Client: The target is methylated-DNA--[protein]-cysteine S-methyltransferase from Ideonella livida.

Target sequence: MDAPLCALVLVVDTRDGRLRHVYVPGQRHAPVVEAVTEVPPTHPALQPAVAAVQAWWSGRGATDADPRLSTVGTPLQQAVWQALRAIPPGQTRTYGDVAAAVGRPRAVRAVAQAVARNPWLLLVPCHRVVGQDGTLTGFAAGLPLKQALLDWEGLPPG

Starting minibinder: SRLPAGGRRLRVVIDPEASLDSTEEEVREEISRRLKKSGLFPDPRELEEFVDRYVRVWRRAKRQ

A model of the two together, with the target as the first chain:
Amino acid sequence: MDAPLCALVLVVDTRDGRLRHVYVPGQRHAPVVEAVTEVPPTHPALQPAVAAVQAWWSGRGATDADPRLSTVGTPLQQAVWQALRAIPPGQTRTYGDVAAAVGRPRAVRAVAQAVARNPWLLLVPCHRVVGQDGTLTGFAAGLPLKQALLDWEGLPPG
Amino acid sequence: SRLPAGGRRLRVVIDPEASLDSTEEEVREEISRRLKKSGLFPDPRELEEFVDRYVRVWRRAKRQ
């Protein structure tokens, strides 16, 4: 499949209202999602997550919608994922930049592993992290999609 | 409306995927149709903006 964008699956747990996953079917480390009900994008429980994706697609950035993410990951993973959320659309950072931002400038390999295991593709923008020379070194959903997401974010409005 | 039985975890699939083998016109029509059906962009201006942006990225991918 050579498409520039792909299907996104968003999973919310209605008991706490938290967004458990945003993933591409077939990506590396895709969650095993059991005991779920498929609903339309208009379902109220999905609204904050869907609104956040719509805001990303429109280029407007954050919206009034604020999907609460599940609390998961090691302390390093959580710090890395938070640092990724600070990277604006249309910009990139290196893995070294992210390592420095989380106070671990010599732990670049561990930071790269945390980036790769991001549970919320797109909304936690791991696609905005690139190699030192600007190369797209890896991406859970494949380098063609990583390039398409960066191209999407680099287009001017209108 | 009521939550479906067993609805402790809900999922939605958002699928804007289009083939690189299609023409630009076919891509515009297919993406518009899918997104209208999904209800993701009820404002026609936002839908048109998304579709225009999608086609620009699709053109780059097609040239590669």

Consultant: Every structure and effect on binding here is a computer prediction rather than a measurement.

Client: Is the W58->L mutant predicted to bind less or more avidly than the starting design?

Consultant: Less avidly. W58, in the binder's second helix, rests against target P4. With leucine, no reliable binding arrangement emerges, perhaps because proline favors a broad aromatic face. The starting design remains the best design so far.

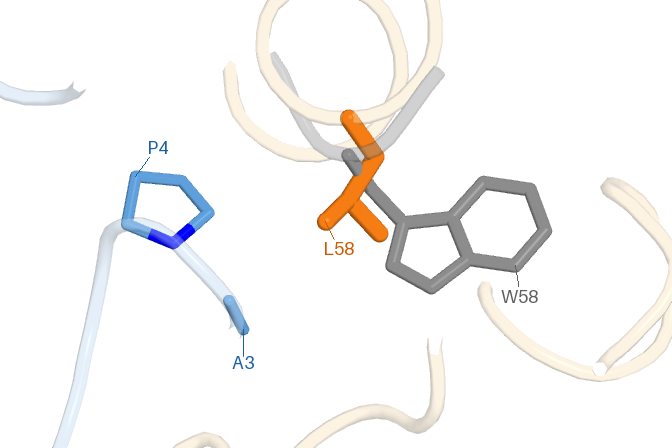
W58->L beside target A3 and P4, with the old side chain gray, the new one orange and target residues blue. Each close-up shows one of several predicted models, with close polar atoms joined by dashes; the text follows the consensus of the predictions, so the two can differ.

Client: Does S38->I + R53->V + V57->L bind less well than the best design so far?

Consultant: Yes, less well in the prediction, and its placement is uncertain. Binder S38 only grazes target P41, but binder R53 hydrogen-bonds to the backbone of target W152, L155 and P156, and binder V57 nestles against target A148, D151 and W152. Valine cannot make arginine's side-chain bonds, though any of the substitutions could be responsible.

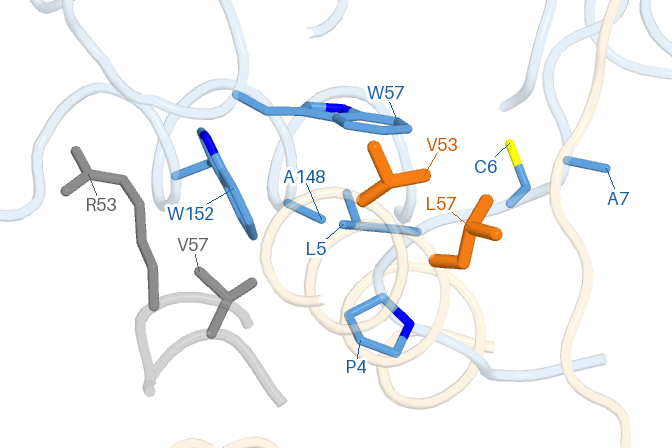
R53->V + V57->L with target W57, A148 and W152.

Client: Does binding get worse or better with F41->T?

Consultant: Worse, the model suggests. The binder's loop residue F41 lies against target Q54 and W57. The mutant has no dependable pose, and a small polar threonine probably cannot cover the same surface.

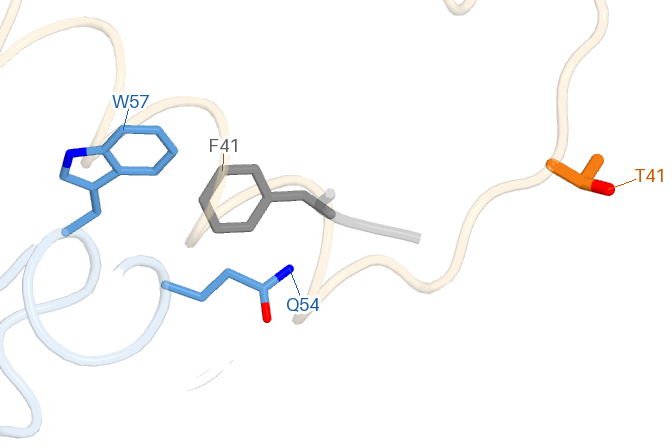
F41->T with target Q54 and W57.

Client: Is R60->Y predicted to be an improvement?

Consultant: No, a step backward. R60, late in the binder's second helix, forms a salt bridge with target D151 and touches target L155. Tyrosine removes the positive charge, which may be why the complex becomes uncertain.

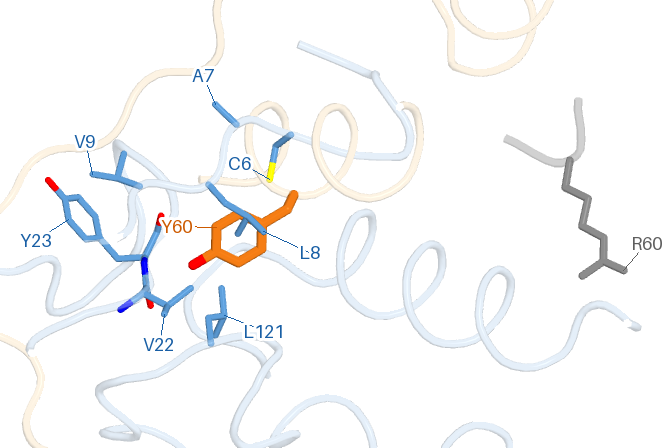
R60->Y with target C6, A7, L8 and V9.

Client: Should L10->M + I14->V + R53->Y bind less or more avidly?

Consultant: Less avidly, by prediction, with no convincing pose. On the binder's strand, L10 sits among target T14, T37, V39, H43 and L46, while I14 touches target L10. Both nonpolar shapes change as the binder's helix loses R53, so the causes cannot be separated.

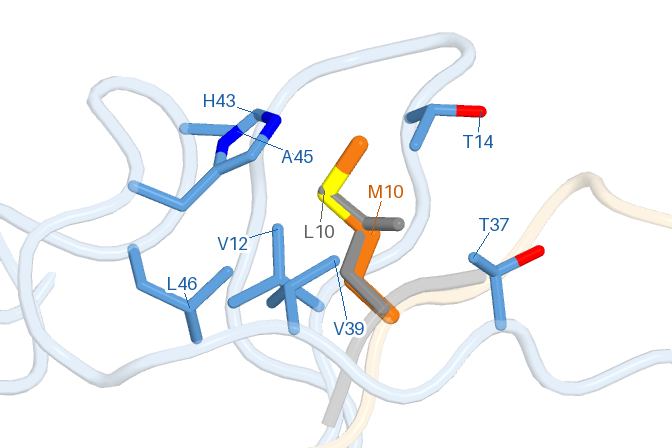
L10->M with target T14, T37, V39, H43 and L46.

Client: Does F50->Y bind less well than the best design so far?

Consultant: Yes, it is expected to. F50, in the binder's second helix, meets target W57 and W152. Adding only a hydroxyl leaves the model unsure of the fit, suggesting that a polar tip is unwelcome by these tryptophans.

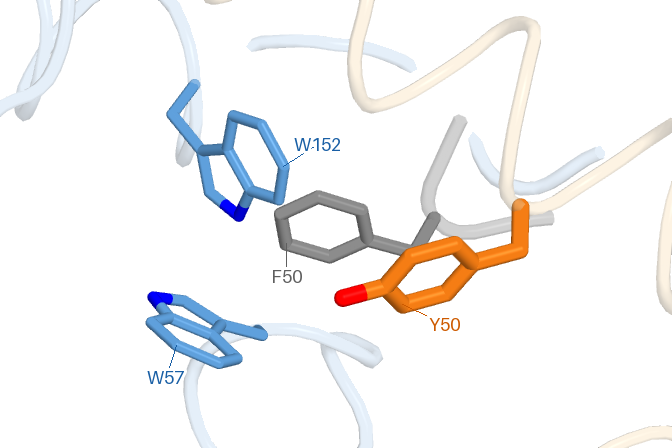
F50->Y with target W57 and W152.

Client: Does binding get worse or better with F41->I?

Consultant: Worse, as modelled, again without a settled pose. Isoleucine is nonpolar, yet like threonine it fails to replace the binder's phenylalanine. Target Q54 and W57 may prefer a flat ring, or the loop may dislike beta-branched side chains.

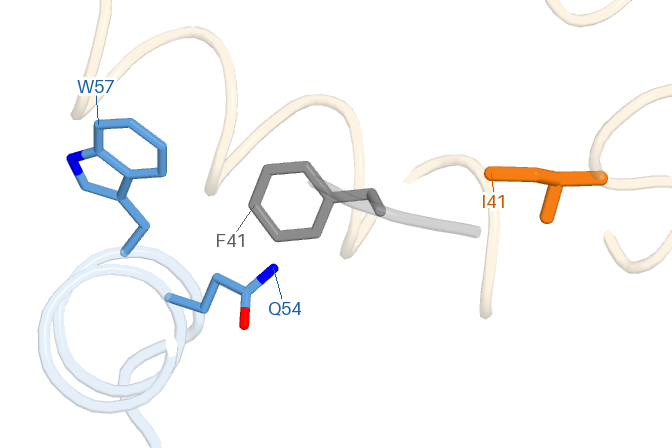
F41->I with target Q54 and W57.

Client: Is L40->Q + R60->Y + A61->N predicted to be an improvement?

Consultant: No, a step backward, with no trustworthy placement. Binder L40 touches target P41 and Q54, and binder A61 touches target P4. Both turn polar here, but R60->Y is unfavorable by itself, so their own effects remain unknown.

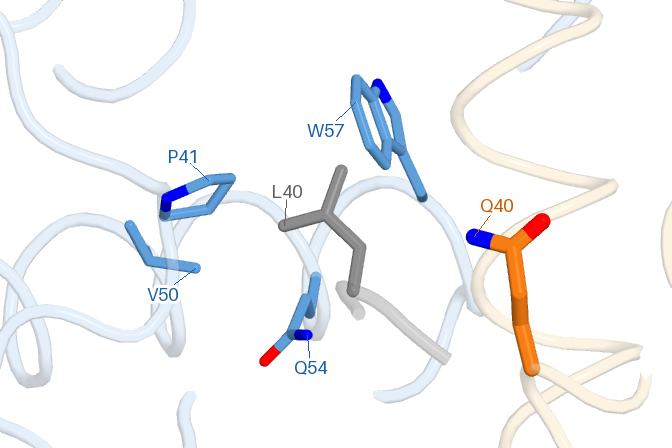
L40->Q with target P41, V50, Q54 and W57.

Client: Should I14->V alone bind less or more avidly?

Consultant: Less avidly, the model says, and the pose is doubtful. Binder I14 pairs its backbone with target L8 and leans on target L10. Valine could make the same backbone bond, so the shorter side chain is the likelier problem.

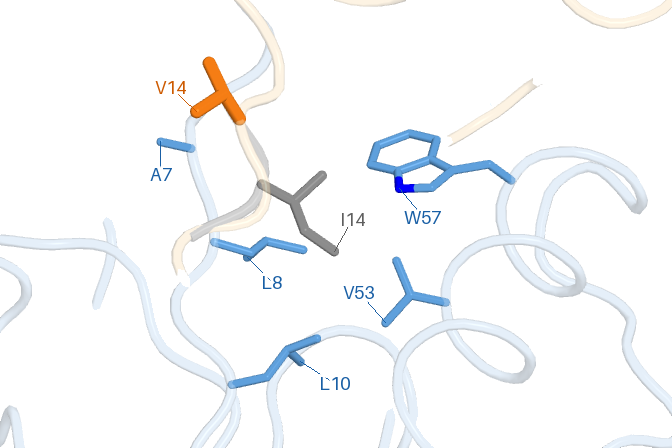
I14->V with target L8, L10, V53 and W57.

Client: Does R53->T bind less well than the best design so far?

Consultant: Yes, less well by prediction, with no clear pose. Threonine can hydrogen-bond, but is presumably too short to stand in for the binder's arginine along the backbone of target W152, L155 and P156.

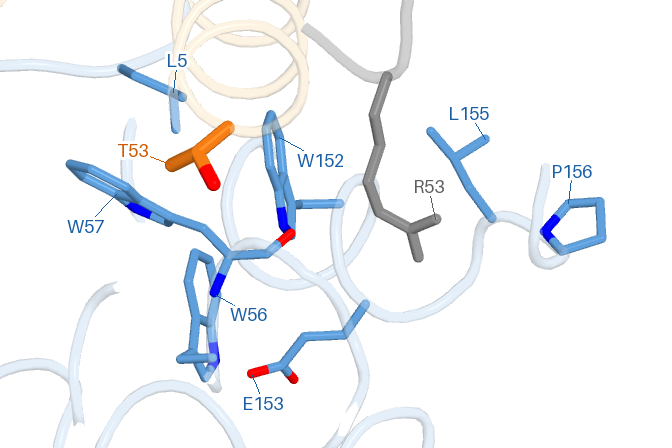
R53->T with target W152, L155 and P156.

Client: Does binding get worse or better with L10->V + F50->W + Y54->W?

Consultant: Worse, in the model, which cannot place it securely. The binder's strand loses bulk near target V39 and L46, while its helix gains bulk at F50, by the target's tryptophans, and at Y54, by target L5. A gap, crowding or both could be involved.

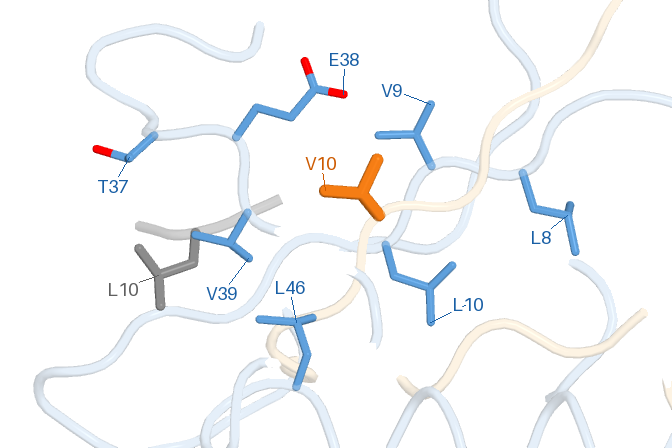
L10->V with target T37, V39 and L46.

Client: Is W58->Y predicted to be an improvement?

Consultant: No, a step backward, and the arrangement is unresolved. Tyrosine offers target P4 an aromatic ring, yet falls short as leucine does. The binder may need tryptophan's larger surface here.

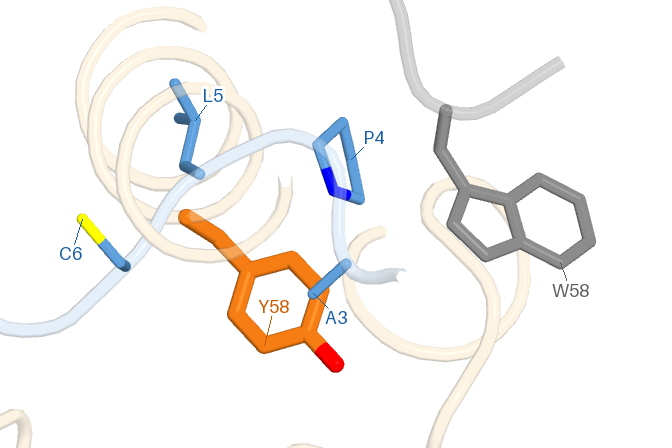
W58->Y with target A3, P4, L5 and C6.

Client: Should R53->K bind less or more avidly?

Consultant: Less avidly, by prediction, with an unreliable pose. Lysine keeps the binder's charge, so charge alone appears insufficient. Arginine's forked tip can donate hydrogen bonds to several target backbone carbonyls, an arrangement no replacement tried is likely to match.

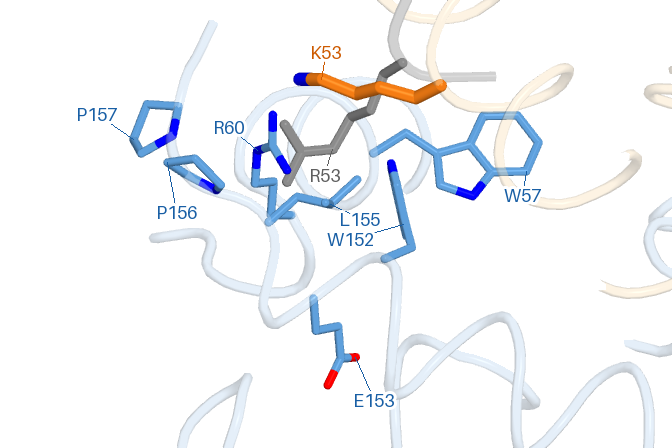
R53->K with target W152, L155 and P156.

Client: Does R56->M bind less well than the best design so far?

Consultant: No, it is predicted to bind better. In the binder's second helix, R56 touches target L155, whereas M56 reaches the target's terminal G158. Elsewhere, binder R9 gains a backbone hydrogen bond with target A35, and binder P16 meets target C6. A slender, uncharged side chain may suit the target's tail, though that does not explain the distant gains. This becomes the best design so far.

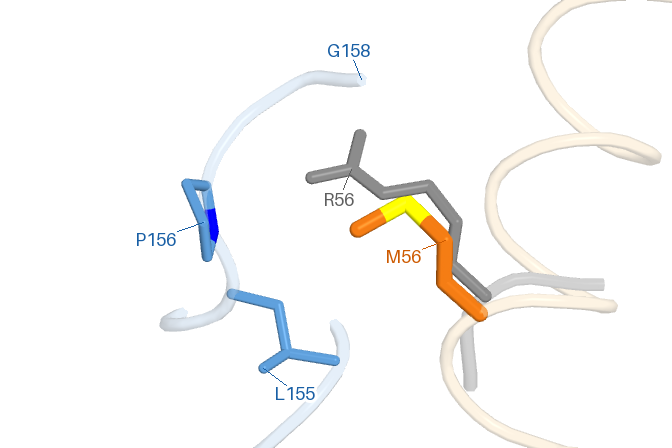
R56->M with target L155, P156 and G158.

Client: Does binding get worse or better with M56->W on that design?

Consultant: Worse, as computed. The tryptophan contacts target D151 and L155 instead of G158. Binder R53 loses its hydrogen bond to target W152 and gains bonds to the backbone of target W57 and S58, while binder R9 loses its bond with target A35. The bulky ring seems to disturb the neighboring fit, so M56 stays.

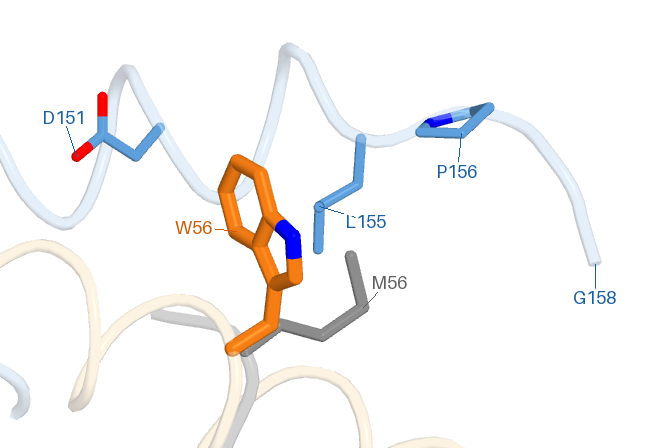
M56->W with target D151, L155, P156 and G158.

Client: Is V12->A predicted to be an improvement?

Consultant: Yes, an improvement, and it carries forward. This binder strand position keeps its backbone bond with target L10 and its contacts with target P41 and L46, but trades packing on target L10 for V39. Binder L40 also stops packing against target Q54. A smaller side chain may let the strand settle more comfortably, although the contacts show no obvious gain.

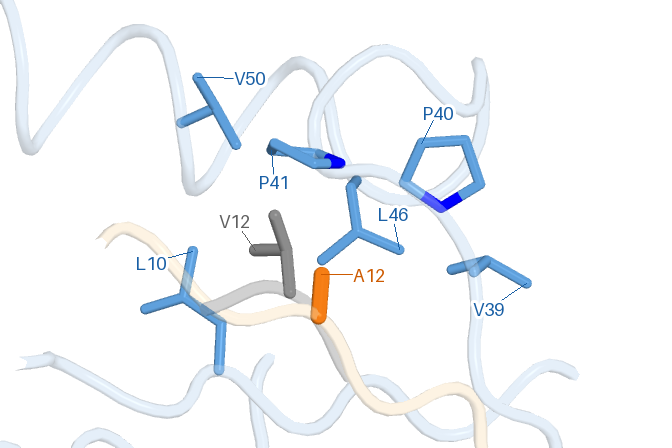
V12->A with target L10, V39, P41 and L46.

Client: Should P16->M bind less or more avidly than the best design so far?

Consultant: More avidly, by prediction, so it is kept. P16, just past the binder's strand, simply touches target C6. Methionine forms a backbone hydrogen bond with that residue and reaches target L8 and W57. Unlike proline, it has a backbone NH, which plausibly extends the strand pairing. At target Q54, binder E46 gains a hydrogen bond and binder L40 swaps one for packing, while binder D15 leaves target A7.

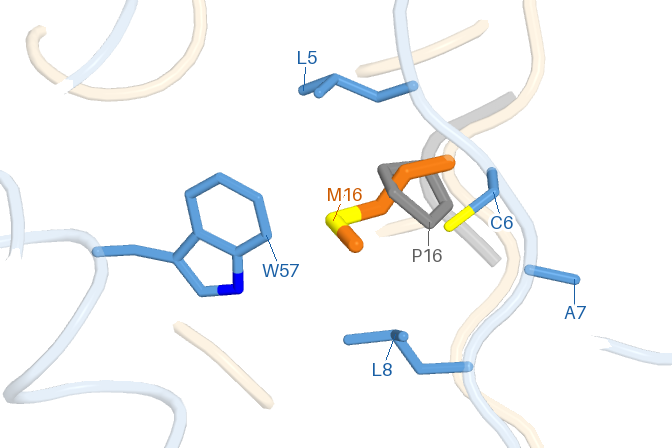
P16->M with target C6, L8 and W57.

Client: Does G7->I + L10->Y + R11->E bind less well than the best design so far?

Consultant: No, it is modelled to bind better, and all three carry forward. Binder I7 rests on target A35, V36 and T37, which glycine only brushes. Binder Y10 keeps leucine's contacts and adds target A45. Binder E11 retains the backbone bonds with target T37 and V39, but replaces a salt bridge to target E38 with a nearby like charge. Extra packing may outweigh that repulsion, but no substitution can be credited individually.

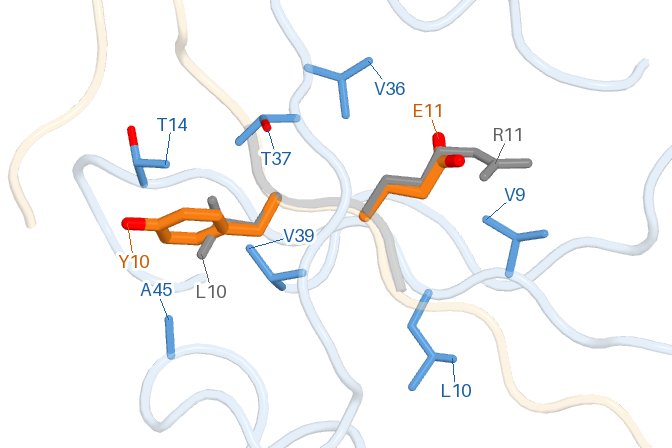
L10->Y + R11->E with target V36, T37, V39 and A45.

Client: Does binding get worse or better with S38->F?

Consultant: Far worse, according to the prediction, with no credible pose. S38, in the binder's first helix, only skims target P41 and T42. There may be little room for a large side chain, which would also fit the earlier mutant containing S38->I. Serine stays.

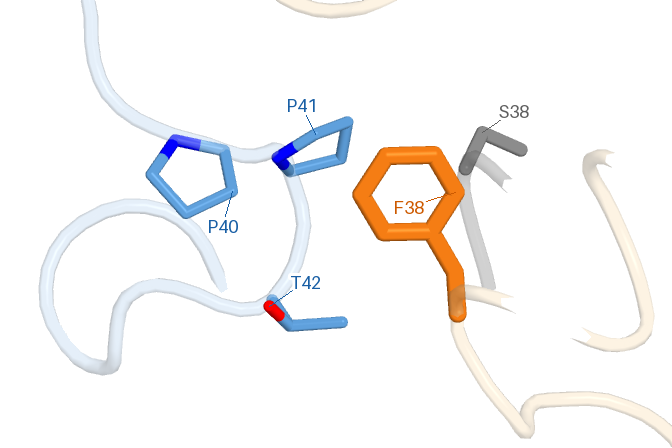
S38->F with target P40, P41 and T42.

Client: Which design is best overall?

Consultant: The one carrying G7->I + L10->Y + R11->E + V12->A + P16->M + R56->M. It is predicted to bind far better than the start, with a confidently modelled interface.

Its sequence: SRLPAGIRRYEAVIDMEASLDSTEEEVREEISRRLKKSGLFPDPRELEEFVDRYVMVWRRAKRQ

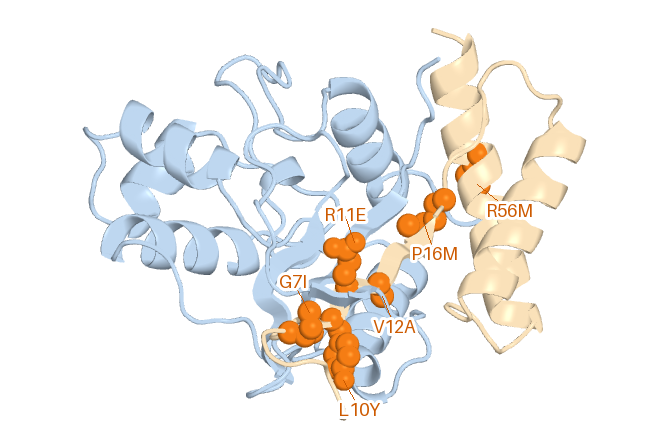
The final complex, with the target pale blue, the binder pale orange and side chains that differ from the start as orange spheres.

Client: What does this target want from a binder?

Consultant: The predictions favor backbone pairing along binder residues 8 to 16, against target C6 to T14 and A35 to V39. That stretch does best with small A12, full-sized I14 and methionine rather than proline at 16. Binder I7, Y10 and E11 are supported only as a set.

They also favor an aromatic and charged face: binder F41 by target Q54, binder F50 by target W57 and W152, and binder W58 on target P4. Binder R53 should hydrogen-bond to the backbone of the target's tail, binder R60 should pair with target D151, and flexible, uncharged M56 should lie between them by target L155.

In the binder, the predictions argue against bulky rings at 38 and 56, beta-branched residues at 41 and tyrosine at 60. Even the conservative substitutions I14->V, F50->Y, R53->K and W58->Y, each tried on the starting design, look best avoided.